Interviewer: What chemical problem does this site pose for a binder?

Designer: The target, an archaeal bifunctional nuclease family protein, presents a greasy patch of helix and strand bordered by charged and polar groups. A binder has to cover the patch while accommodating that rim. The structures and outcomes discussed here all come from computation, not measurement.

Interviewer: The target sequence is: MSFIEVEIYEVGRTGDGAIILLQGVDDMTEKVLPILCSPMQGGSIKMGMSQLENSRPHSHDLFVEIMNELGCALDKVLVTEMQDSVYYAELHLSRYTSDSSENLVLDARPSDSIAIAARVRSPIYVDEGLMETRGVSPSSFKKKE

The starting minibinder is: QKRSFNEEEFIAEFLELLEASKPENAKTEVLKFALSFISEVADDFFYTGDGGDDFSEEEVVAFLRELFEIYLASLARR

Predicted starting complex, target first:
Amino acid sequence: MSFIEVEIYEVGRTGDGAIILLQGVDDMTEKVLPILCSPMQGGSIKMGMSQLENSRPHSHDLFVEIMNELGCALDKVLVTEMQDSVYYAELHLSRYTSDSSENLVLDARPSDSIAIAARVRSPIYVDEGLMETRGVSPSSFKKKE
Amino acid sequence: QKRSFNEEEFIAEFLELLEASKPENAKTEVLKFALSFISEVADDFFYTGDGGDDFSEEEVVAFLRELFEIYLASLARR
């Protein structure tokens, strides 16, 4: 199983939702992986990308506060496909105690994971096979004026 | 639909998780529960499709903060 590092290329609105476009940081083909989400989730991701602190807190902001208070750091997010087009994400955390360190994996929706990753500037990775299978040209989203 | 957001039930589940967890695992359970709550309750598409009848972001944030305070209180009882 192979993963490629991606960045958030764009978060756009659709009619009744939002769309996240992930693009490989080293990908010369410029393919993007589209992920559909709710308008609230898209808004949260945009807020995380901008790092604005004067906005109303989102639940993802509080999650980051809780994570930090518990001594956990987000090492990476992995995005893959589970069961027939249901996208899945893992939050890979590390935690240090006085006696040991440990790794922790939490399952989450890609939208929530990306919103959290954006806030803490954690790297995001996508299953290479998923990008190959579901990735599209960015021109698919920029054809109109 | 709105009844799936029963605050008392969520708090009861959280307390049961904390009581059942070994102290070394309690932090993990807090994070898992917080993510589960965000996924089930704050999703605009969950149950409503109409988006306007569920918790506001302020209510979601307030509830998550309450859960964390309950966790901190549980540590003080140890």

How do they meet?

Designer: Binder helix 2 lays L31, L35 and I38 against target F63, while helix 3 covers target L62 and I66. At the rim, binder D43 and E58 pair with target R109 and R56.

Interviewer: What happens when the binder takes E to D at position 58, V to R at 60 and Y to E at 71?

Designer: Computed binding goes down, and the complex has no reliable arrangement. In helix 3, E58 had paired with target R56, V60 had grazed target S59, and Y71 had rested on target L70. Losing that ring could matter, but the changes can't be separated.

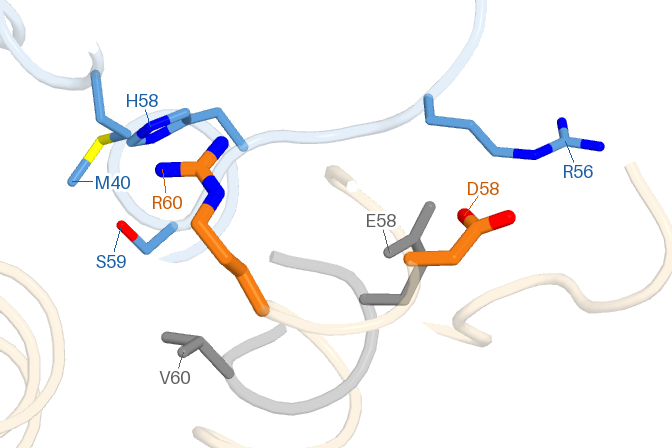
E to D at 58 and V to R at 60 near target R56 and S59, with old side chains gray, new ones orange and target residues blue. Only one of the repeated predictions is pictured each time, with dashes for its possible hydrogen bonds; the text follows the consensus of the predictions, so the two can differ.

Interviewer: And I to E at position 38, E to M at 58 and R to K at 65?

Designer: These are expected to hurt, with the binder's placement again uncertain. A charge replaces the isoleucine against target S59 and F63, and methionine cannot keep the salt bridge to target R56. R65 had met target L62 and E65. No single change can be blamed.

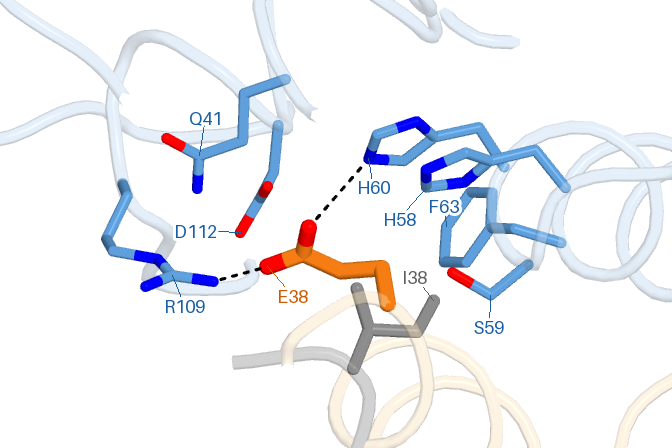
I to E at 38 near target S59, H60 and F63.

Interviewer: What about S to A at position 39?

Designer: Computed binding holds steady. Either small side chain in helix 2 sits against target R109, so the hydroxyl seems dispensable.

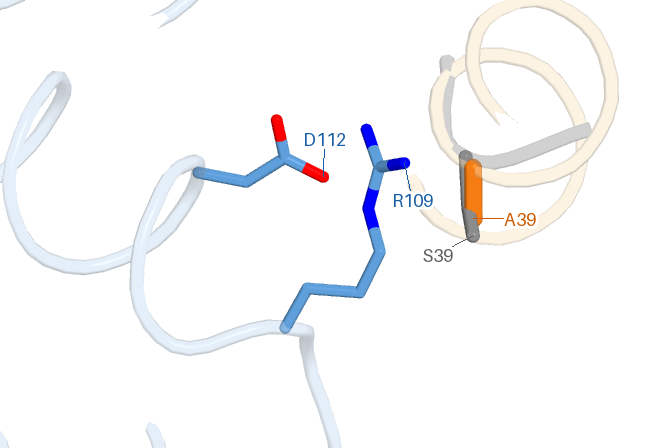
S to A at 39 beside target R109 and D112.

Interviewer: K to A at position 27?

Designer: No real difference is predicted. Alanine, early in helix 2, still touches target L70 and R95, suggesting that lysine's length and charge add little.

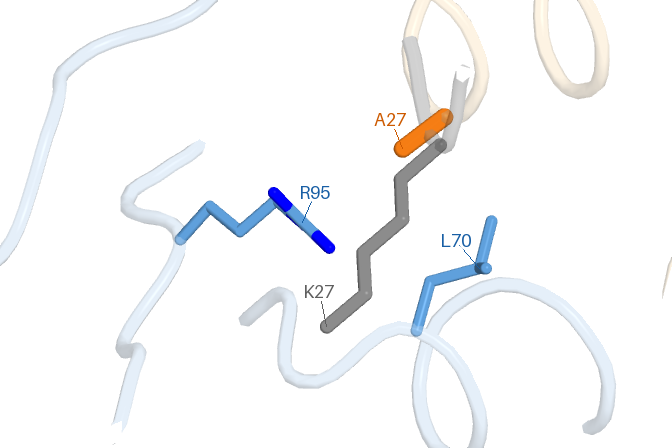
K to A at 27 beside target L70 and R95.

Interviewer: How does L to F at position 64 fare?

Designer: Computed binding stays about level. In helix 3, leucine meets target S59 and L62, whereas the ring meets L62 and I66. It trades one neighbor for another.

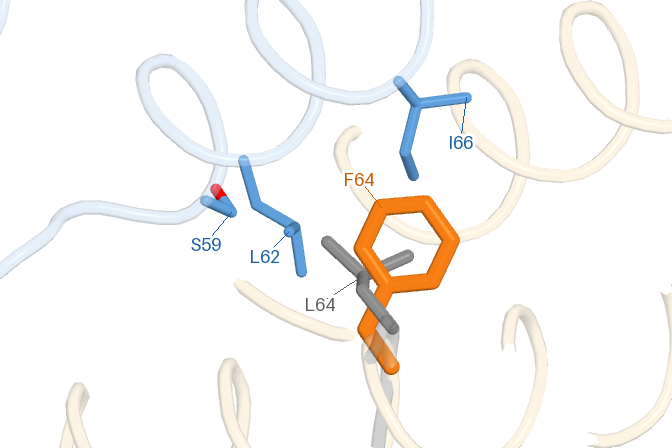
L to F at 64 among target S59, L62 and I66.

Interviewer: Take V to I at position 30, L to I at 64 and F to Y at 68.

Designer: The set is expected neither to help nor to hurt. Binder Y68 gains a hydrogen bond to target E69 but leaves target L70, which binder I30 only grazes. Binder I64 keeps target L62, while V61 takes over its contact with target S59. Gains and losses may cancel, so the starting sequence remains the best design so far.

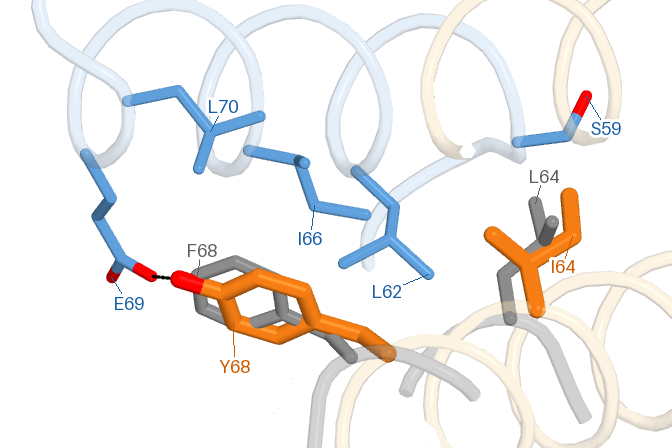
F to Y at 68 and L to I at 64 near target L62, I66 and E69.

Interviewer: What about K to A at position 27, A to L at 34 and S to A at 39 together?

Designer: Computed binding goes up sharply, making this the best design so far, and all three carry forward. The alanines keep the old contacts. At 34, in helix 2, alanine reached only target F63, while leucine also reaches I66, plausibly filling out the hydrophobic interface. Since each alanine was neutral alone, leucine is the likely contributor, though no design isolates it and the changes may cooperate.

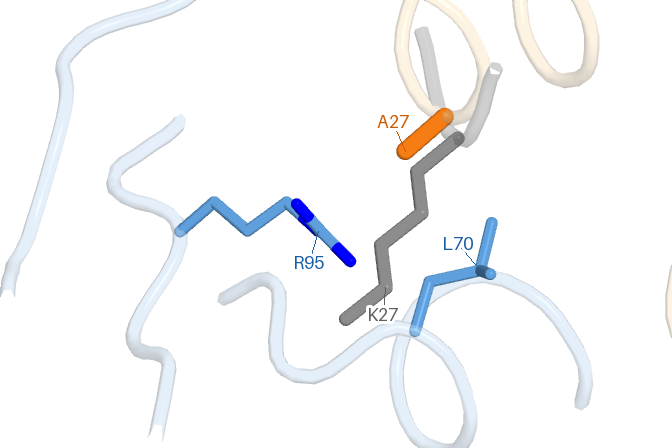
K to A at 27 next to target L70 and R95.

Interviewer: On that design, A to D at position 42?

Designer: This is expected to help, and it joins the best design so far. The alanine, in helix 2, had no lasting target contact. Aspartate forms a salt bridge with target R109, hydrogen bonds to target S38 and lies against target Q41. A carboxylate seems well suited to this polar, positively charged corner.

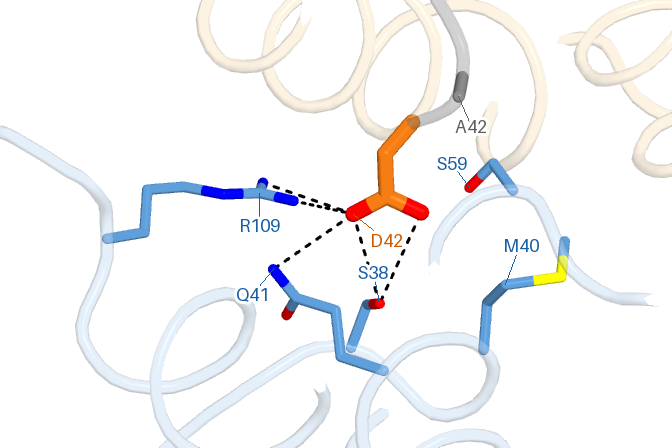
A to D at 42 among target S38, Q41 and R109.

Interviewer: A to L at position 39?

Designer: Computed binding goes down. Leucine touches target R109 just as alanine did, and binder D42 adds a contact with target M40, so the contacts don't explain the drop. Since serine and alanine both fit, bulk beside the arginine may be the difficulty.

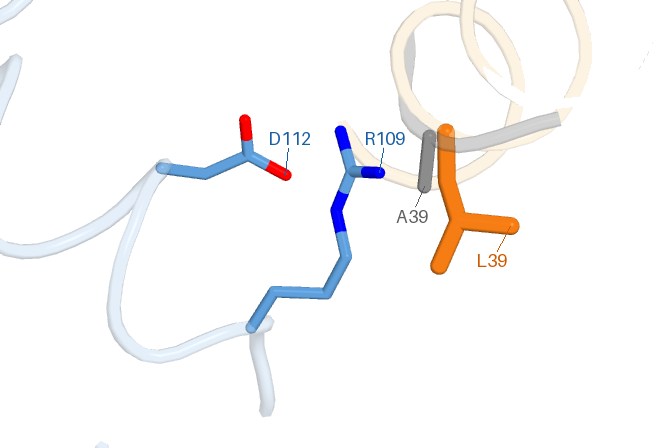
A to L at 39 near target R109 and D112.

Interviewer: E to D at position 58, by itself?

Designer: The prediction hardly moves. The shorter acid keeps the salt bridge to target R56, so this change alone probably doesn't account for the earlier decline that included it.

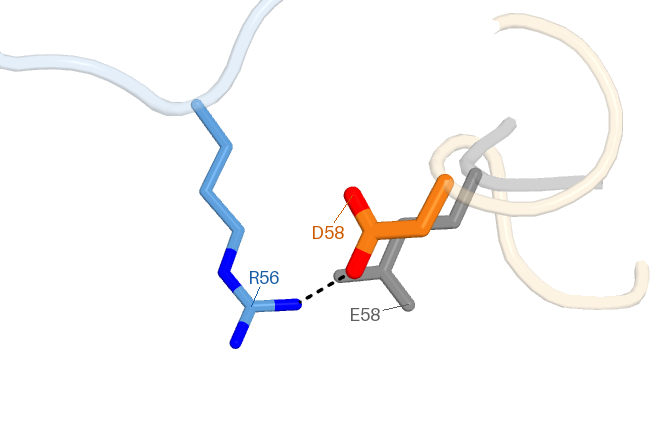
E to D at 58 facing target R56.

Interviewer: How about A to L at position 27, T to F at 28 and R to I at 65?

Designer: Computed binding falls steeply, leaving no dependable model of the complex. Binder A27 had touched target L70 and R95, and T28 had skimmed target L104 and L106, so larger groups might crowd that end of helix 2. Isoleucine also removes the charge R65 offered target E65. The cause remains unresolved.

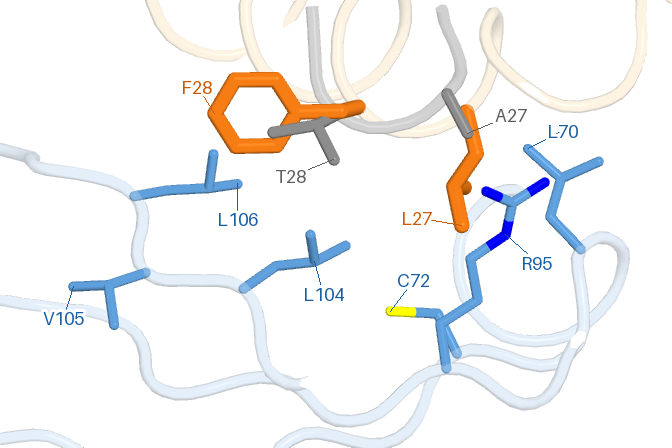
A to L at 27 and T to F at 28 near target L70, R95, L104 and L106.

Interviewer: K to Q at position 32?

Designer: Computed binding goes up, and glutamine stays in the best design so far. Lysine, in helix 2, leaned on target L106. Glutamine instead lies against target D107 and hydrogen bonds to its backbone. An amide suits an exposed strand edge, which may outweigh the contacts lost between binder A27 and target L70, and binder L31 and target M67.

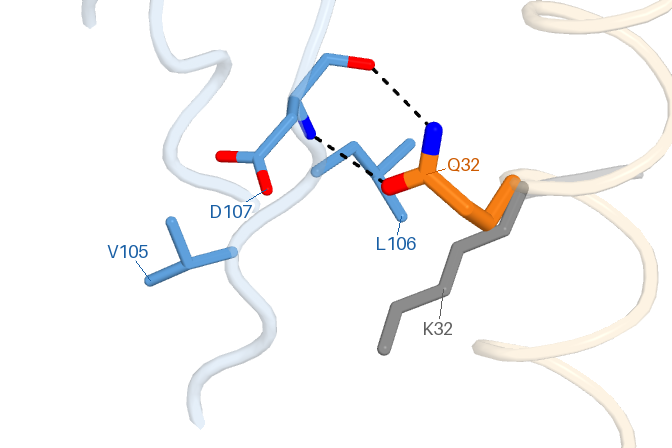
K to Q at 32 alongside target V105, L106 and D107.

Interviewer: What comes of L to A at position 17, L to F at 31 and D to E at 43?

Designer: Computed binding is essentially unchanged. Position 17, in helix 1, stays off the target. Binder F31 keeps leucine's partners, target F63, L70 and L106, and extends to others including M67, C72 and L93. But binder E43 only brushes target R109, losing the salt bridge, and binder E57 loses its hydrogen bond to the backbone of target S59. These losses might offset the wider packing.

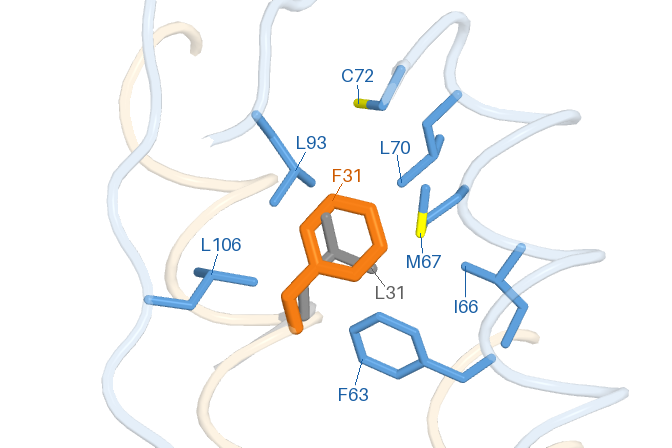
L to F at 31 among target F63, M67, L70, L93 and L106.

Interviewer: Q to I at position 32, R to L at 65 and F to V at 68?

Designer: Together they are expected to hurt badly. Isoleucine rests on target L106 but cannot make glutamine's hydrogen bond. Leucine leaves target L62, and valine loses the ring's contacts with target I66, E69 and L70. Binder D43's salt bridge to target R109 goes too. Some packing returns around binder positions 27 to 31, apparently too little, and the damage can't be assigned to one change.

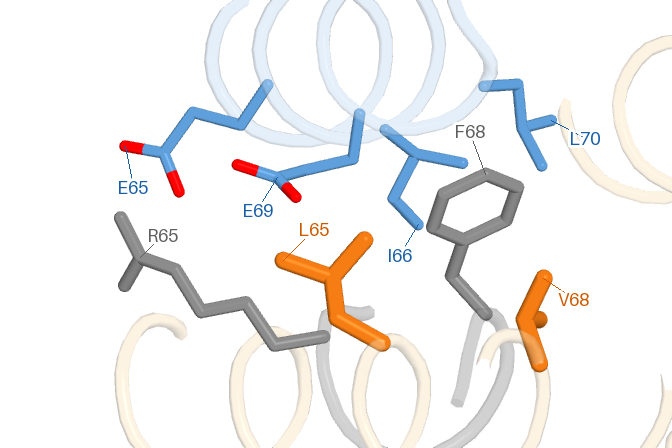
F to V at 68 and R to L at 65 near target E65, I66, E69 and L70, with the old binder superimposed on the new pose.

Interviewer: A back to S at position 39?

Designer: The predicted effect is neutral. Serine hydrogen bonds to target R109, while binder D42 packs less against that arginine and other contacts shuffle. Alanine is retained.

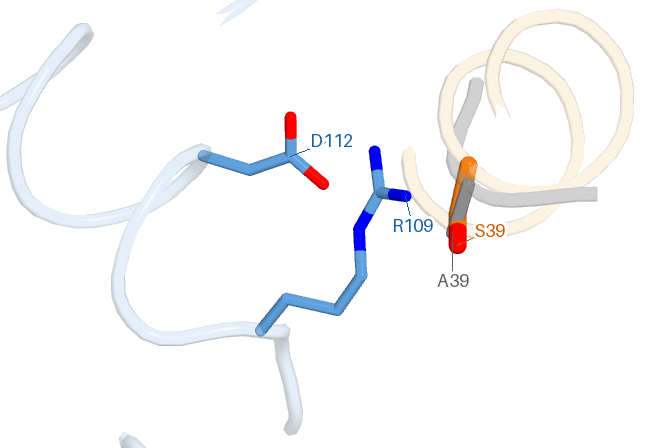
A to S at 39 by target R109 and D112.

Interviewer: E to D at position 58, now with Q32 present?

Designer: Computed binding again stays put. This time aspartate loses the salt bridge and only grazes target R56, suggesting that this pairing is not essential.

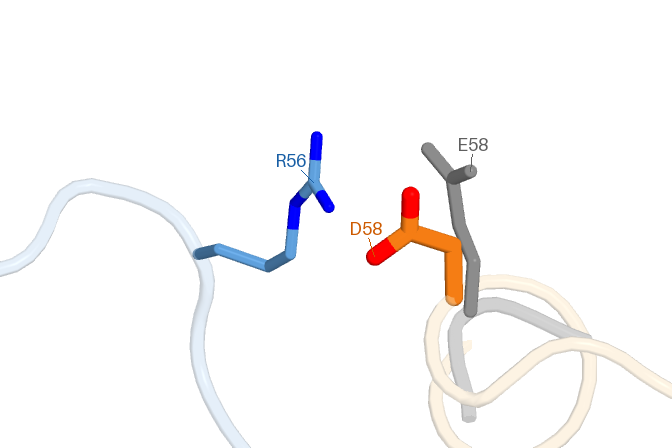
E to D at 58 near target R56.

Interviewer: F to M at position 46?

Designer: Neither gain nor loss is expected. This binder loop position goes from no stable contact to a glancing one with target P39, probably too peripheral to matter.

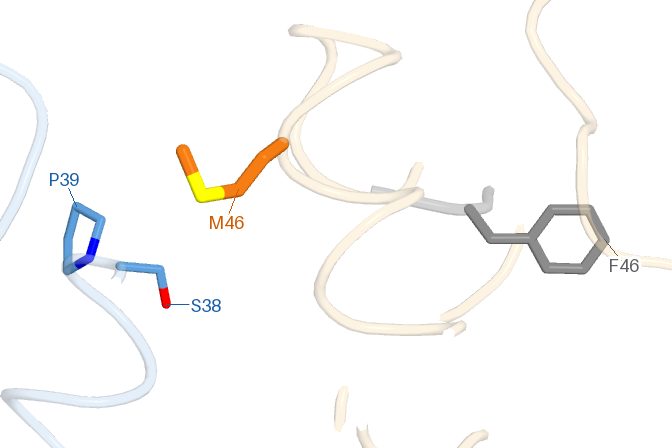
F to M at 46 near target S38 and P39, with the old binder overlaid on the new pose.

Interviewer: F to Y at position 45?

Designer: Computed binding is much the same. Phenylalanine in this loop had no persistent partner, while tyrosine rests on target M40, and binder E57 gains a hydrogen bond to target H58. The added contacts bring no evident benefit, and the change isn't kept.

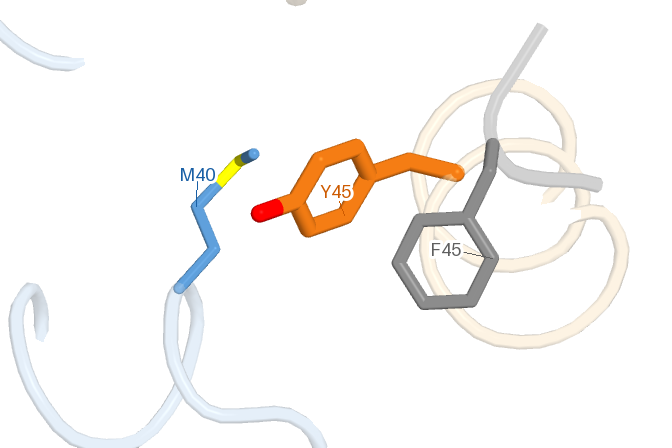
F to Y at 45 beside target M40.

Interviewer: Which design is best overall?

Designer: The one with A27, Q32, L34, A39 and D42. Its computed binding is far above the start's, and its interface is modelled with confidence. Its sequence is: QKRSFNEEEFIAEFLELLEASKPENAATEVLQFLLSFIAEVDDDFFYTGDGGDDFSEEEVVAFLRELFEIYLASLARR

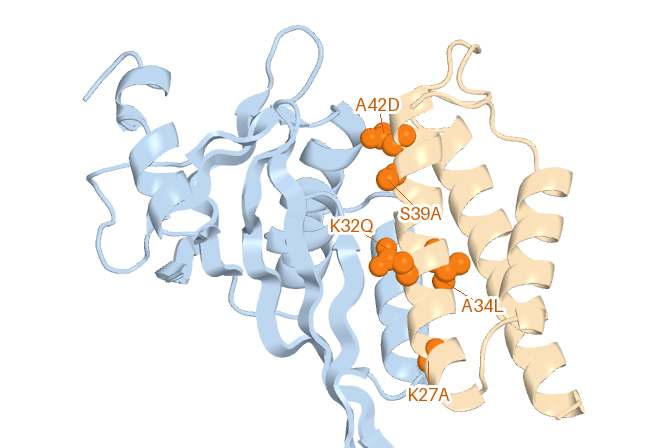
The whole final complex, with the target pale blue, the binder pale orange and side chains that differ from the start as orange spheres.

Interviewer: What does this target want from a binder?

Designer: The predictions favor a hydrophobic center, with binder leucines at 31, 34 and 35 covering target F63, I66 and L106, and an aromatic at 68 over target I66 and E69. Binder V61 and a hydrophobe at 64 cover target L62. At the rim, they favor glutamine at 32 for the backbone of target D107, and aspartate at 42, alongside D43, for target R109.

They favor alanine or serine at 39, so avoid leucine there. With less certainty, because these changes came in groups, they argue against charge at 38, 60 or 71, bulky hydrophobes at 27 and 28, and losing Q32, R65 and the ring at 68 together.